The target is a bacterial sulfurtransferase of the TusA family, and the binder is a 122-residue nanobody. All structures and binding outcomes here come from computer prediction, with nothing measured in an assay.

Target sequence: MTADIAKSTVHWDAGEMGCGELLIELKFRLQELNPGSVMELITLDPGAKQDMPAWCRLTGHKLLFADHPKYKIENRQRRNQ

Starting nanobody: QVQLQESGGGLVQAGGSLRLSCAASGTIYRILVSGWYRQAPGKERELVAGIDSDGDTWYADSVKGRFTISRDNAKNTVYLQMNSLKPEDTAVYYCAVLARLRGYGGGFYEYWGQGTQVTVSS

Folding the sequences together gives this model.
């Protein structure tokens, strides 16, 4: 309704959570945030170096920072529900 | 390996409709994300619509209400129904997937089609 909806920065240490589980959980965590909020993610999954840029590119989220194991993702996707 | 083949593009008058198809073939275990993206001359490629493994969809604001993404999991095919087309929709349309391959232990791979031209005349 208005542009007053608060943006936030949240932190998530996903540890060694792997591949598909990581991206699915990331999706759900981003869905709980207002558009423009930032997820600061730590993940030890070595596949994230390849997966995170691709996932952001295909989903439309903005990858602000990527230096494994650290990533910053801006939620650019509105929930369509 | 995975190959994506787009079809259904062409020339259409403003206000018309087209349905794009993207057939995925190869050693696919699971598709996590499928989407349609477009690139007009002189512009960066932009997200048009996407659908994930849970069936959740998302759209660019410029196409919301006019375009519908869907998929047929049995055929590994994703579709884009484009209604009420405008000259501004003129672009090369690409499909892309993030997929896990059979026989691989982890990770997902990004695959892109070659693109199909959509031209909308006034």

Numbering runs sequentially along each chain, without an antibody scheme. The site is mostly helical, covering the target's G20 to Q31 and P46 to T59, with nearby loops and a strand around Q77. At the start, the binder's CDR1 meets target L23, L58 and T59, CDR2 reaches K27, Q31, T59 and Q77, and CDR3 spans G20, L23 and Q50 to R57. Framework Y37 and W112 rest against target L58. Each candidate is made from the best design so far and compared with it.

What does D52S+F108S do?

Prediction: The pair is predicted to impair binding. In CDR2, S52 only grazes target K27, where aspartate formed a salt bridge. In CDR3, S108 keeps the backbone hydrogen bond to target Q50 but loses the ring's contact with G20 and L23. Binder L32 also leaves L23. Either substitution could be responsible, and the starting design stays.

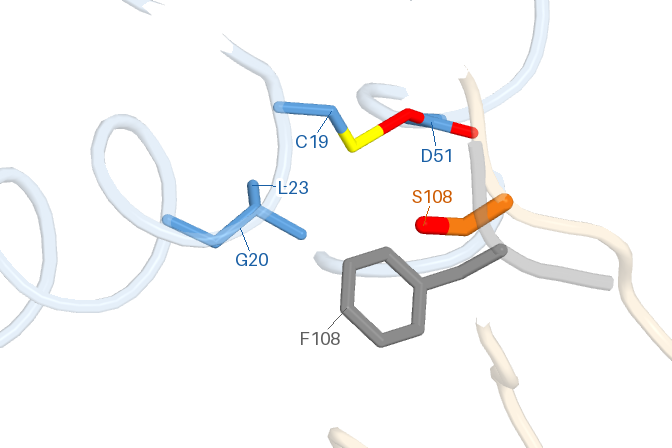
F108S near target C19, G20, L23 and D51, with the old side chain gray, the new one orange and target residues blue. In every panel, a dashed line is a polar contact in that particular model; the discussion ignores those that don't recur across predictions.

How does S34A+G105T fare?

Prediction: Modelled binding improves, and both substitutions are carried forward. Neither position 34 in CDR1 nor 105 in CDR3 holds a lasting contact with the target before or after, so the contacts do not explain the gain.

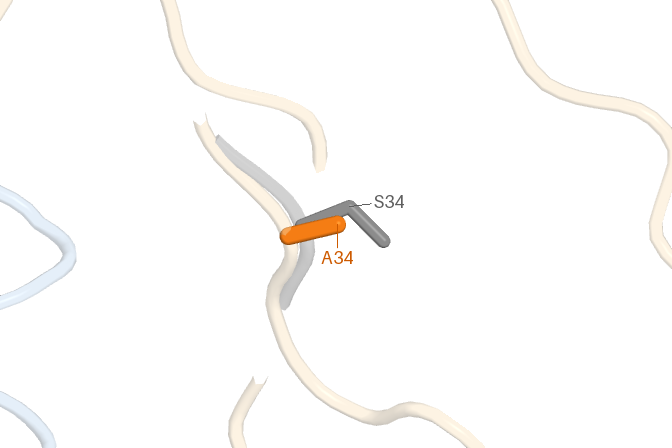
S34A, with no target residue close enough to draw.

What happens with R30M+V33F+W58H+A96Y?

Prediction: This candidate is expected to impair binding severely and is dropped. No reliable complex emerges. Previously, binder V33 and A96 sat against target L58, W58 lay on T59 and Q77, and R30 had no regular partner. Two new aromatic rings may crowd target L58, while histidine offers less surface than tryptophan.

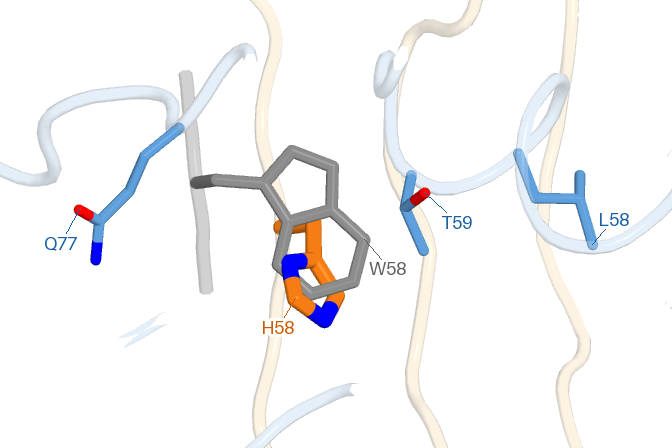
W58H beside target L58, T59 and Q77.

What comes of A99V+G106R?

Prediction: Computed binding is essentially unchanged, so the pair is not kept. In CDR3, position 99 stays off the target. G106 only brushed target C19, whereas arginine forms a salt bridge with D45 and leans on P46. Binder D52 and D56 lose their close packing with target K27, which may offset that gain.

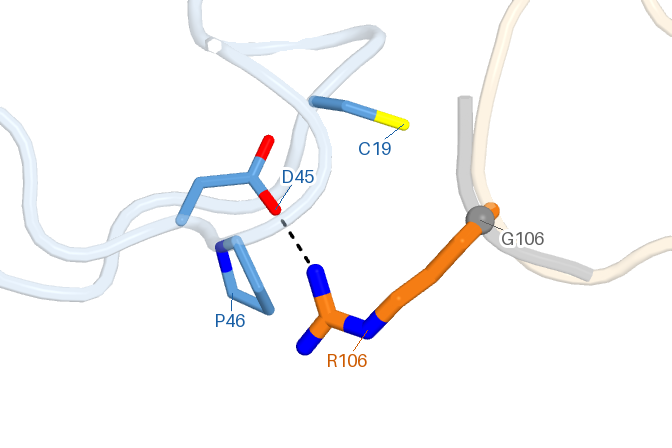
G106R with target C19, D45 and P46.

How does W58T+V97I compare?

Prediction: It is predicted to impair binding greatly and is set aside. Binder W58 covered target T59 and Q77 and hydrogen-bonded to the T59 backbone, while the small threonine merely grazes R78. Position 97 skims target L58 either way, making the missing indole ring the likelier cause.

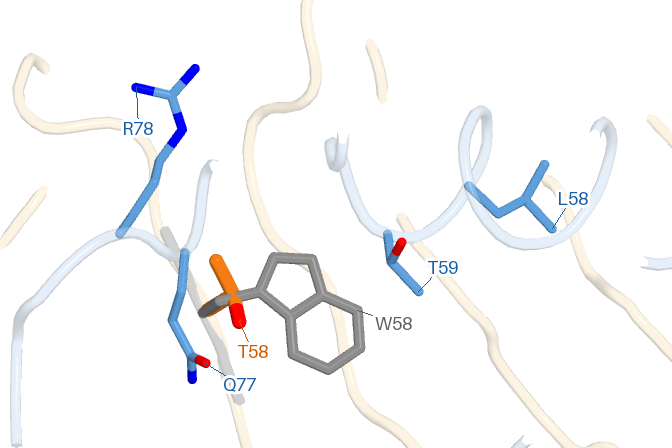
W58T among target L58, T59, Q77 and R78.

What is the effect of L32F+D54L+A99V+G106R?

Prediction: Together they are predicted to improve binding, and all four are kept. In CDR1, leucine 32 reached target L23, and phenylalanine extends this to G20 and I24. In CDR2, position 54 trades a salt bridge with target K27 for nonpolar contact with F28. R106 again pairs with target D45, and V99 stays clear. Binder F108 gains target D51, though V33 leaves T59, D52 packs less with K27, and D56 loses its hydrogen bond to Q31.

Since A99V+G106R was neutral by itself, the gain probably depends on L32F, D54L or both, which cover more hydrophobic target surface.

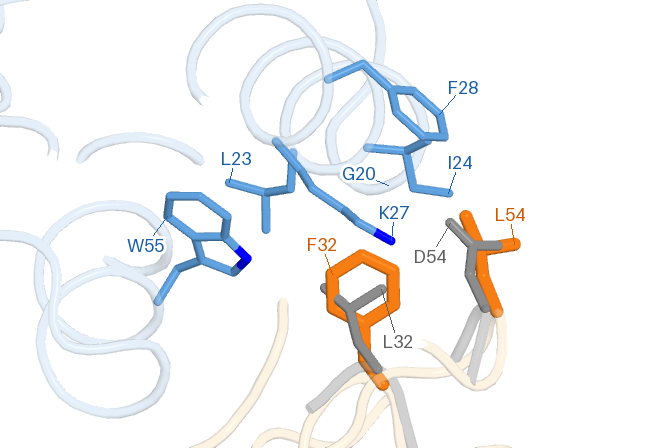
L32F and D54L with target G20, L23, I24, K27, F28 and W55.

What does W58Y+Y59M change?

Prediction: Expected binding falls sharply, and the pair is discarded. Tyrosine still lies against target T59 and Q77 but lacks tryptophan's hydrogen bond, and binder position 59 remains out of contact. Framework Y37 leaves target L58, shifting its hydrogen bond to the R57 backbone. The smaller ring may seat the binder differently, though Y59M could contribute.

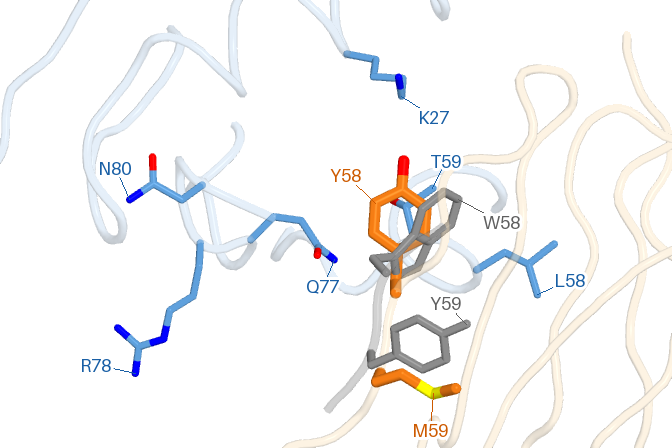
W58Y and Y59M near target K27, L58, T59, Q77, R78 and N80.

Where does L98V+Y109W lead?

Prediction: These CDR3 substitutions are predicted to impair binding heavily and are not adopted. The binder's placement becomes uncertain. L98 had rested on target W55, and Y109 only skimmed Q50. Valine may be too short to reach W55, or the larger ring at 109 may disturb the loop.

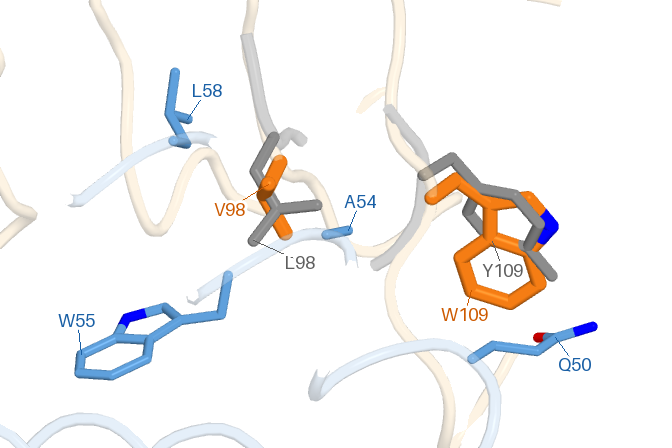
L98V and Y109W with target Q50, A54, W55 and L58.

What about V33I+L54F+A96R+E110T?

Prediction: Modelled binding is far weaker, with no dependable arrangement, so nothing is kept. Binder V33, A96 and E110 all met target L58, E110 also contacted A54 and paired with R57, and L54 touched F28. A long, charged arginine beside target L58 and the loss of the acid facing R57 are plausible causes, but neither is isolated.

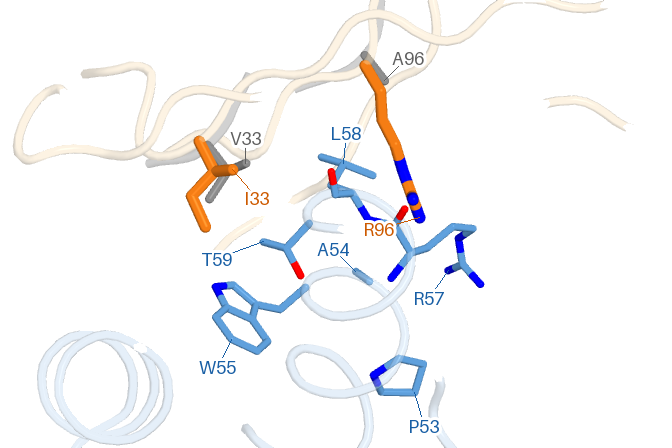
V33I and A96R laid onto the earlier design's pose, near target P53, A54, W55, R57, L58 and T59.

How does Y29F+L54D+R106Y+Y109N do?

Prediction: The set is predicted to impair binding and is left behind. Binder D54 regains its salt bridge with target K27 at the expense of F28. Y106 only brushes target C19, D45 and G47, without arginine's charge pairing. Position 29 stays away from the target, and 109 still grazes Q50. Binder D56 loses its packing with K27, and W58 its hydrogen bond. The result fits a preference for leucine at 54, arginine at 106, or both.

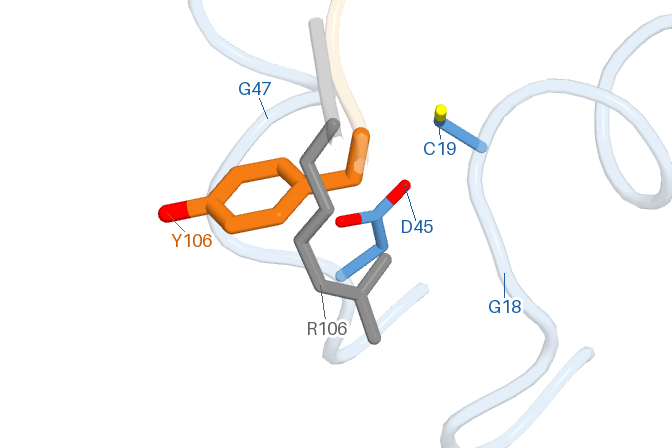
R106Y beside target G18, C19, D45 and G47.

What follows from D56F+R106L?

Prediction: Computed binding weakens, and the best design so far stands. F56 lies against target K27 and F28 but cannot form aspartate's salt bridge with K27. L106 touches target P46 instead of pairing with D45, and binder W58 loses its hydrogen bond. The added nonpolar contact apparently does not repay the lost polar ones.

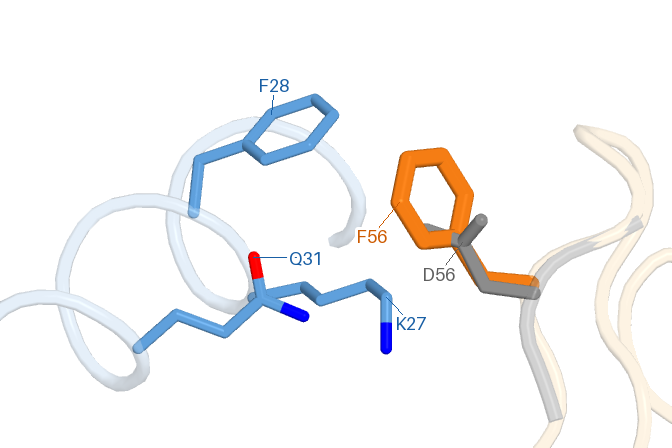
D56F with target K27, F28 and Q31.

How does R106P+E110D turn out?

Prediction: It is expected to impair binding and is not retained. The shorter D110 still contacts target A54 and L58 and pairs with R57. Proline gives up the salt bridge to target D45, just grazes Q50 and may constrain the loop, making it the likelier culprit. Binder W58 loses its hydrogen bond, while V33, L98 and W112 gain contact with target T59, A54 and L58, respectively.

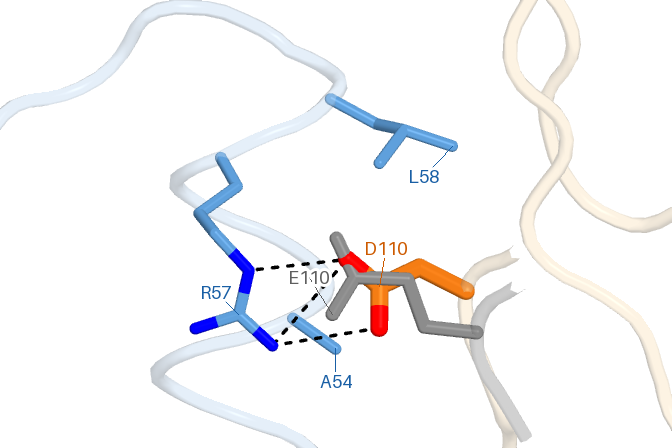
E110D near target A54, R57 and L58.

What does D52L+D56E+V97K+Y109W bring?

Prediction: A large loss of binding is predicted, with no trustworthy complex, and the candidate is dropped. Binder D52 and D56 both paired with target K27. Leucine removes one charge, and glutamate extends the other. V97 and Y109 only skimmed target L58 and Q50, but lysine or tryptophan there could disrupt the binder's own packing.

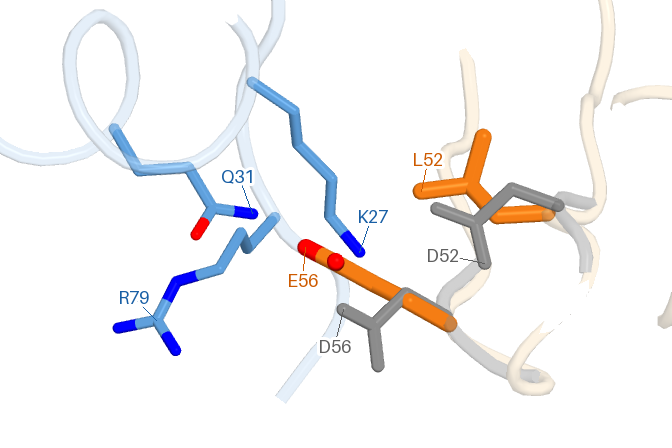
D52L and D56E laid onto the earlier design's pose, with target K27, Q31 and R79.

What is the result of D56L+W58L?

Prediction: The two leucines are predicted to impair binding severely and are discarded. The binder finds no convincing position. CDR2 gives up both an acid that paired with target K27 and the broad ring over T59 and Q77, and leucine probably substitutes poorly for either.

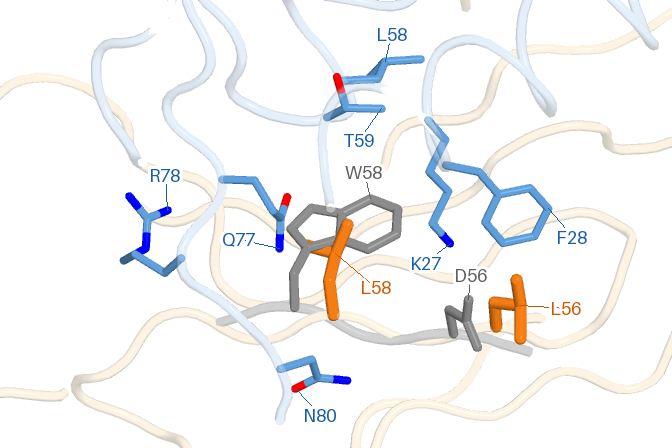
W58L and D56L with target K27, F28, L58, T59, Q77, R78 and N80.

What happens with R30S+Y104Q?

Prediction: This pair is predicted to improve binding and joins the best design so far. Neither position 30 in CDR1 nor 104 in CDR3 contacts the target consistently, before or after, so the interface offers no explanation. Binder W58 even loses its hydrogen bond to target T59, suggesting that this bond is dispensable.

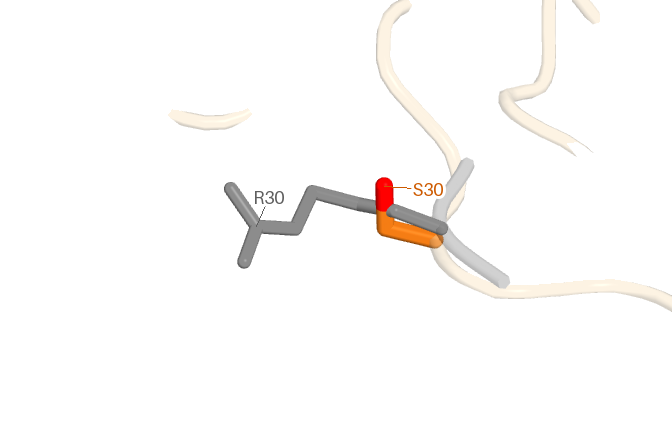
R30S, with no target residue near enough to show.

How does L98V+R100V fare?

Prediction: Modelled binding drops steeply, and the pair is not kept. V98 meets target A54 instead of W55, and position 100 loses its light touch on C19 and G20. Binder Y37 and E110 slip off target L58, with Y37 now hydrogen-bonding to the R57 backbone, while binder L47 and W58 engage L58 instead. The shorter side chain at 98 may shift the whole fit, although R100V cannot be excluded.

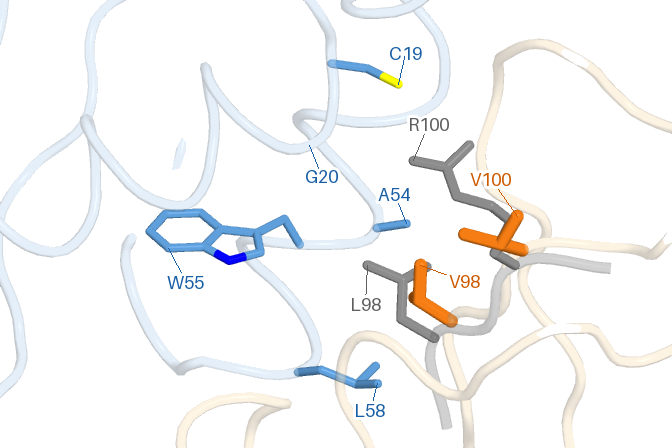
L98V and R100V near target C19, G20, A54, W55 and L58.

What comes of F32T+V33N+R106K+F108Q?

Prediction: These substitutions are expected to impair binding greatly and are dropped. No reliable complex is found. Binder F32 covered target G20, L23, I24 and W55, F108 covered C19, G20, L23 and D51, and V33 met L58. Polar replacements probably suit this largely nonpolar surface poorly. Lysine at 106 at least preserves the charge that faced target D45.

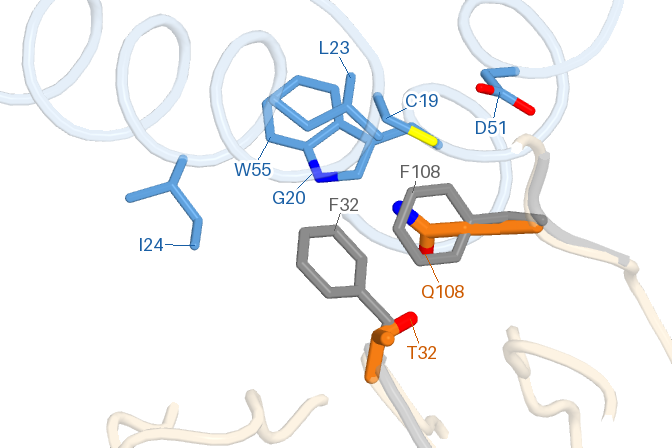
F108Q and F32T laid onto the earlier design's pose, with target C19, G20, L23, I24, D51 and W55.

What does L98F+G107S+F108I+E110V do?

Prediction: Binding is computed to be much weaker, the placement is uncertain, and nothing is carried forward. In CDR3, phenylalanine may crowd target W55 where L98 fitted, and isoleucine lacks the flat face that F108 laid over G20 and L23. V110 cannot pair with target R57, and serine restricts a glycine that brushed C19 and D51. Their separate effects are unknown.

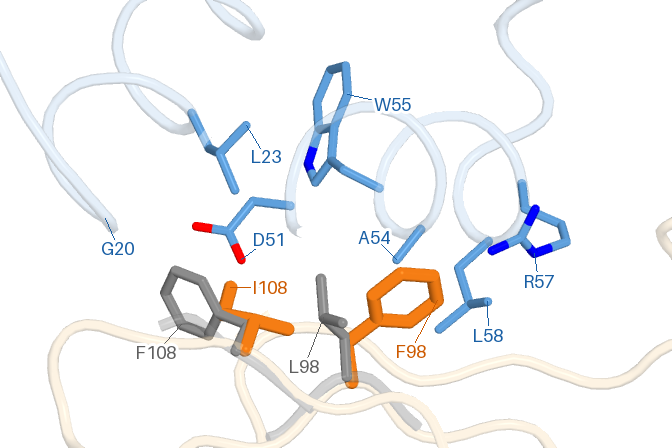
F108I and L98F laid onto the earlier design's pose, near target G20, L23, D51, A54, W55, R57 and L58.

The best design overall carries R30S+L32F+S34A+D54L+A99V+Y104Q+G105T+G106R. It is predicted to bind far better than the start, with a confidently modelled interface.

Final nanobody: QVQLQESGGGLVQAGGSLRLSCAASGTIYSIFVAGWYRQAPGKERELVAGIDSLGDTWYADSVKGRFTISRDNAKNTVYLQMNSLKPEDTAVYYCAVLVRLRGQTRGFYEYWGQGTQVTVSS

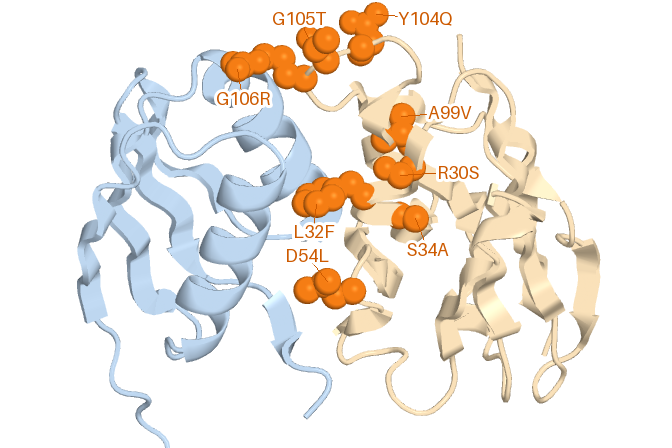
The final complex, with the target pale blue, the binder pale orange and side chains that differ from the start as orange spheres.

What does this target want from a binder?

The predictions favor a hydrophobic center, though substitutions always came in groups, so individual roles are inferred. Aromatic rings at binder 32 and 108 cover target G20 and L23, with leucines at 98 against target W55 and at 54 against F28. Compact V33 and A96 join framework Y37 around target L58. Binder W58 lies over target T59 and Q77, where its broad ring seems to matter more than its hydrogen bond.

Around that center, the predictions favor complementary charges: binder D52 and D56 for target K27, an acid at 110 for R57, and arginine at 106 for D45, although that arginine brought no gain when introduced with only A99V. In the final model, binder D61 also pairs with target R78, and T57 hydrogen-bonds to N80.

The modelled results argue against replacing binder W58, L98 or F108, putting bulky residues at 33 and 96, making the center polar, or removing those charge pairs. Positions without target contact are still worth varying, since S34A+G105T and R30S+Y104Q each improve predicted binding.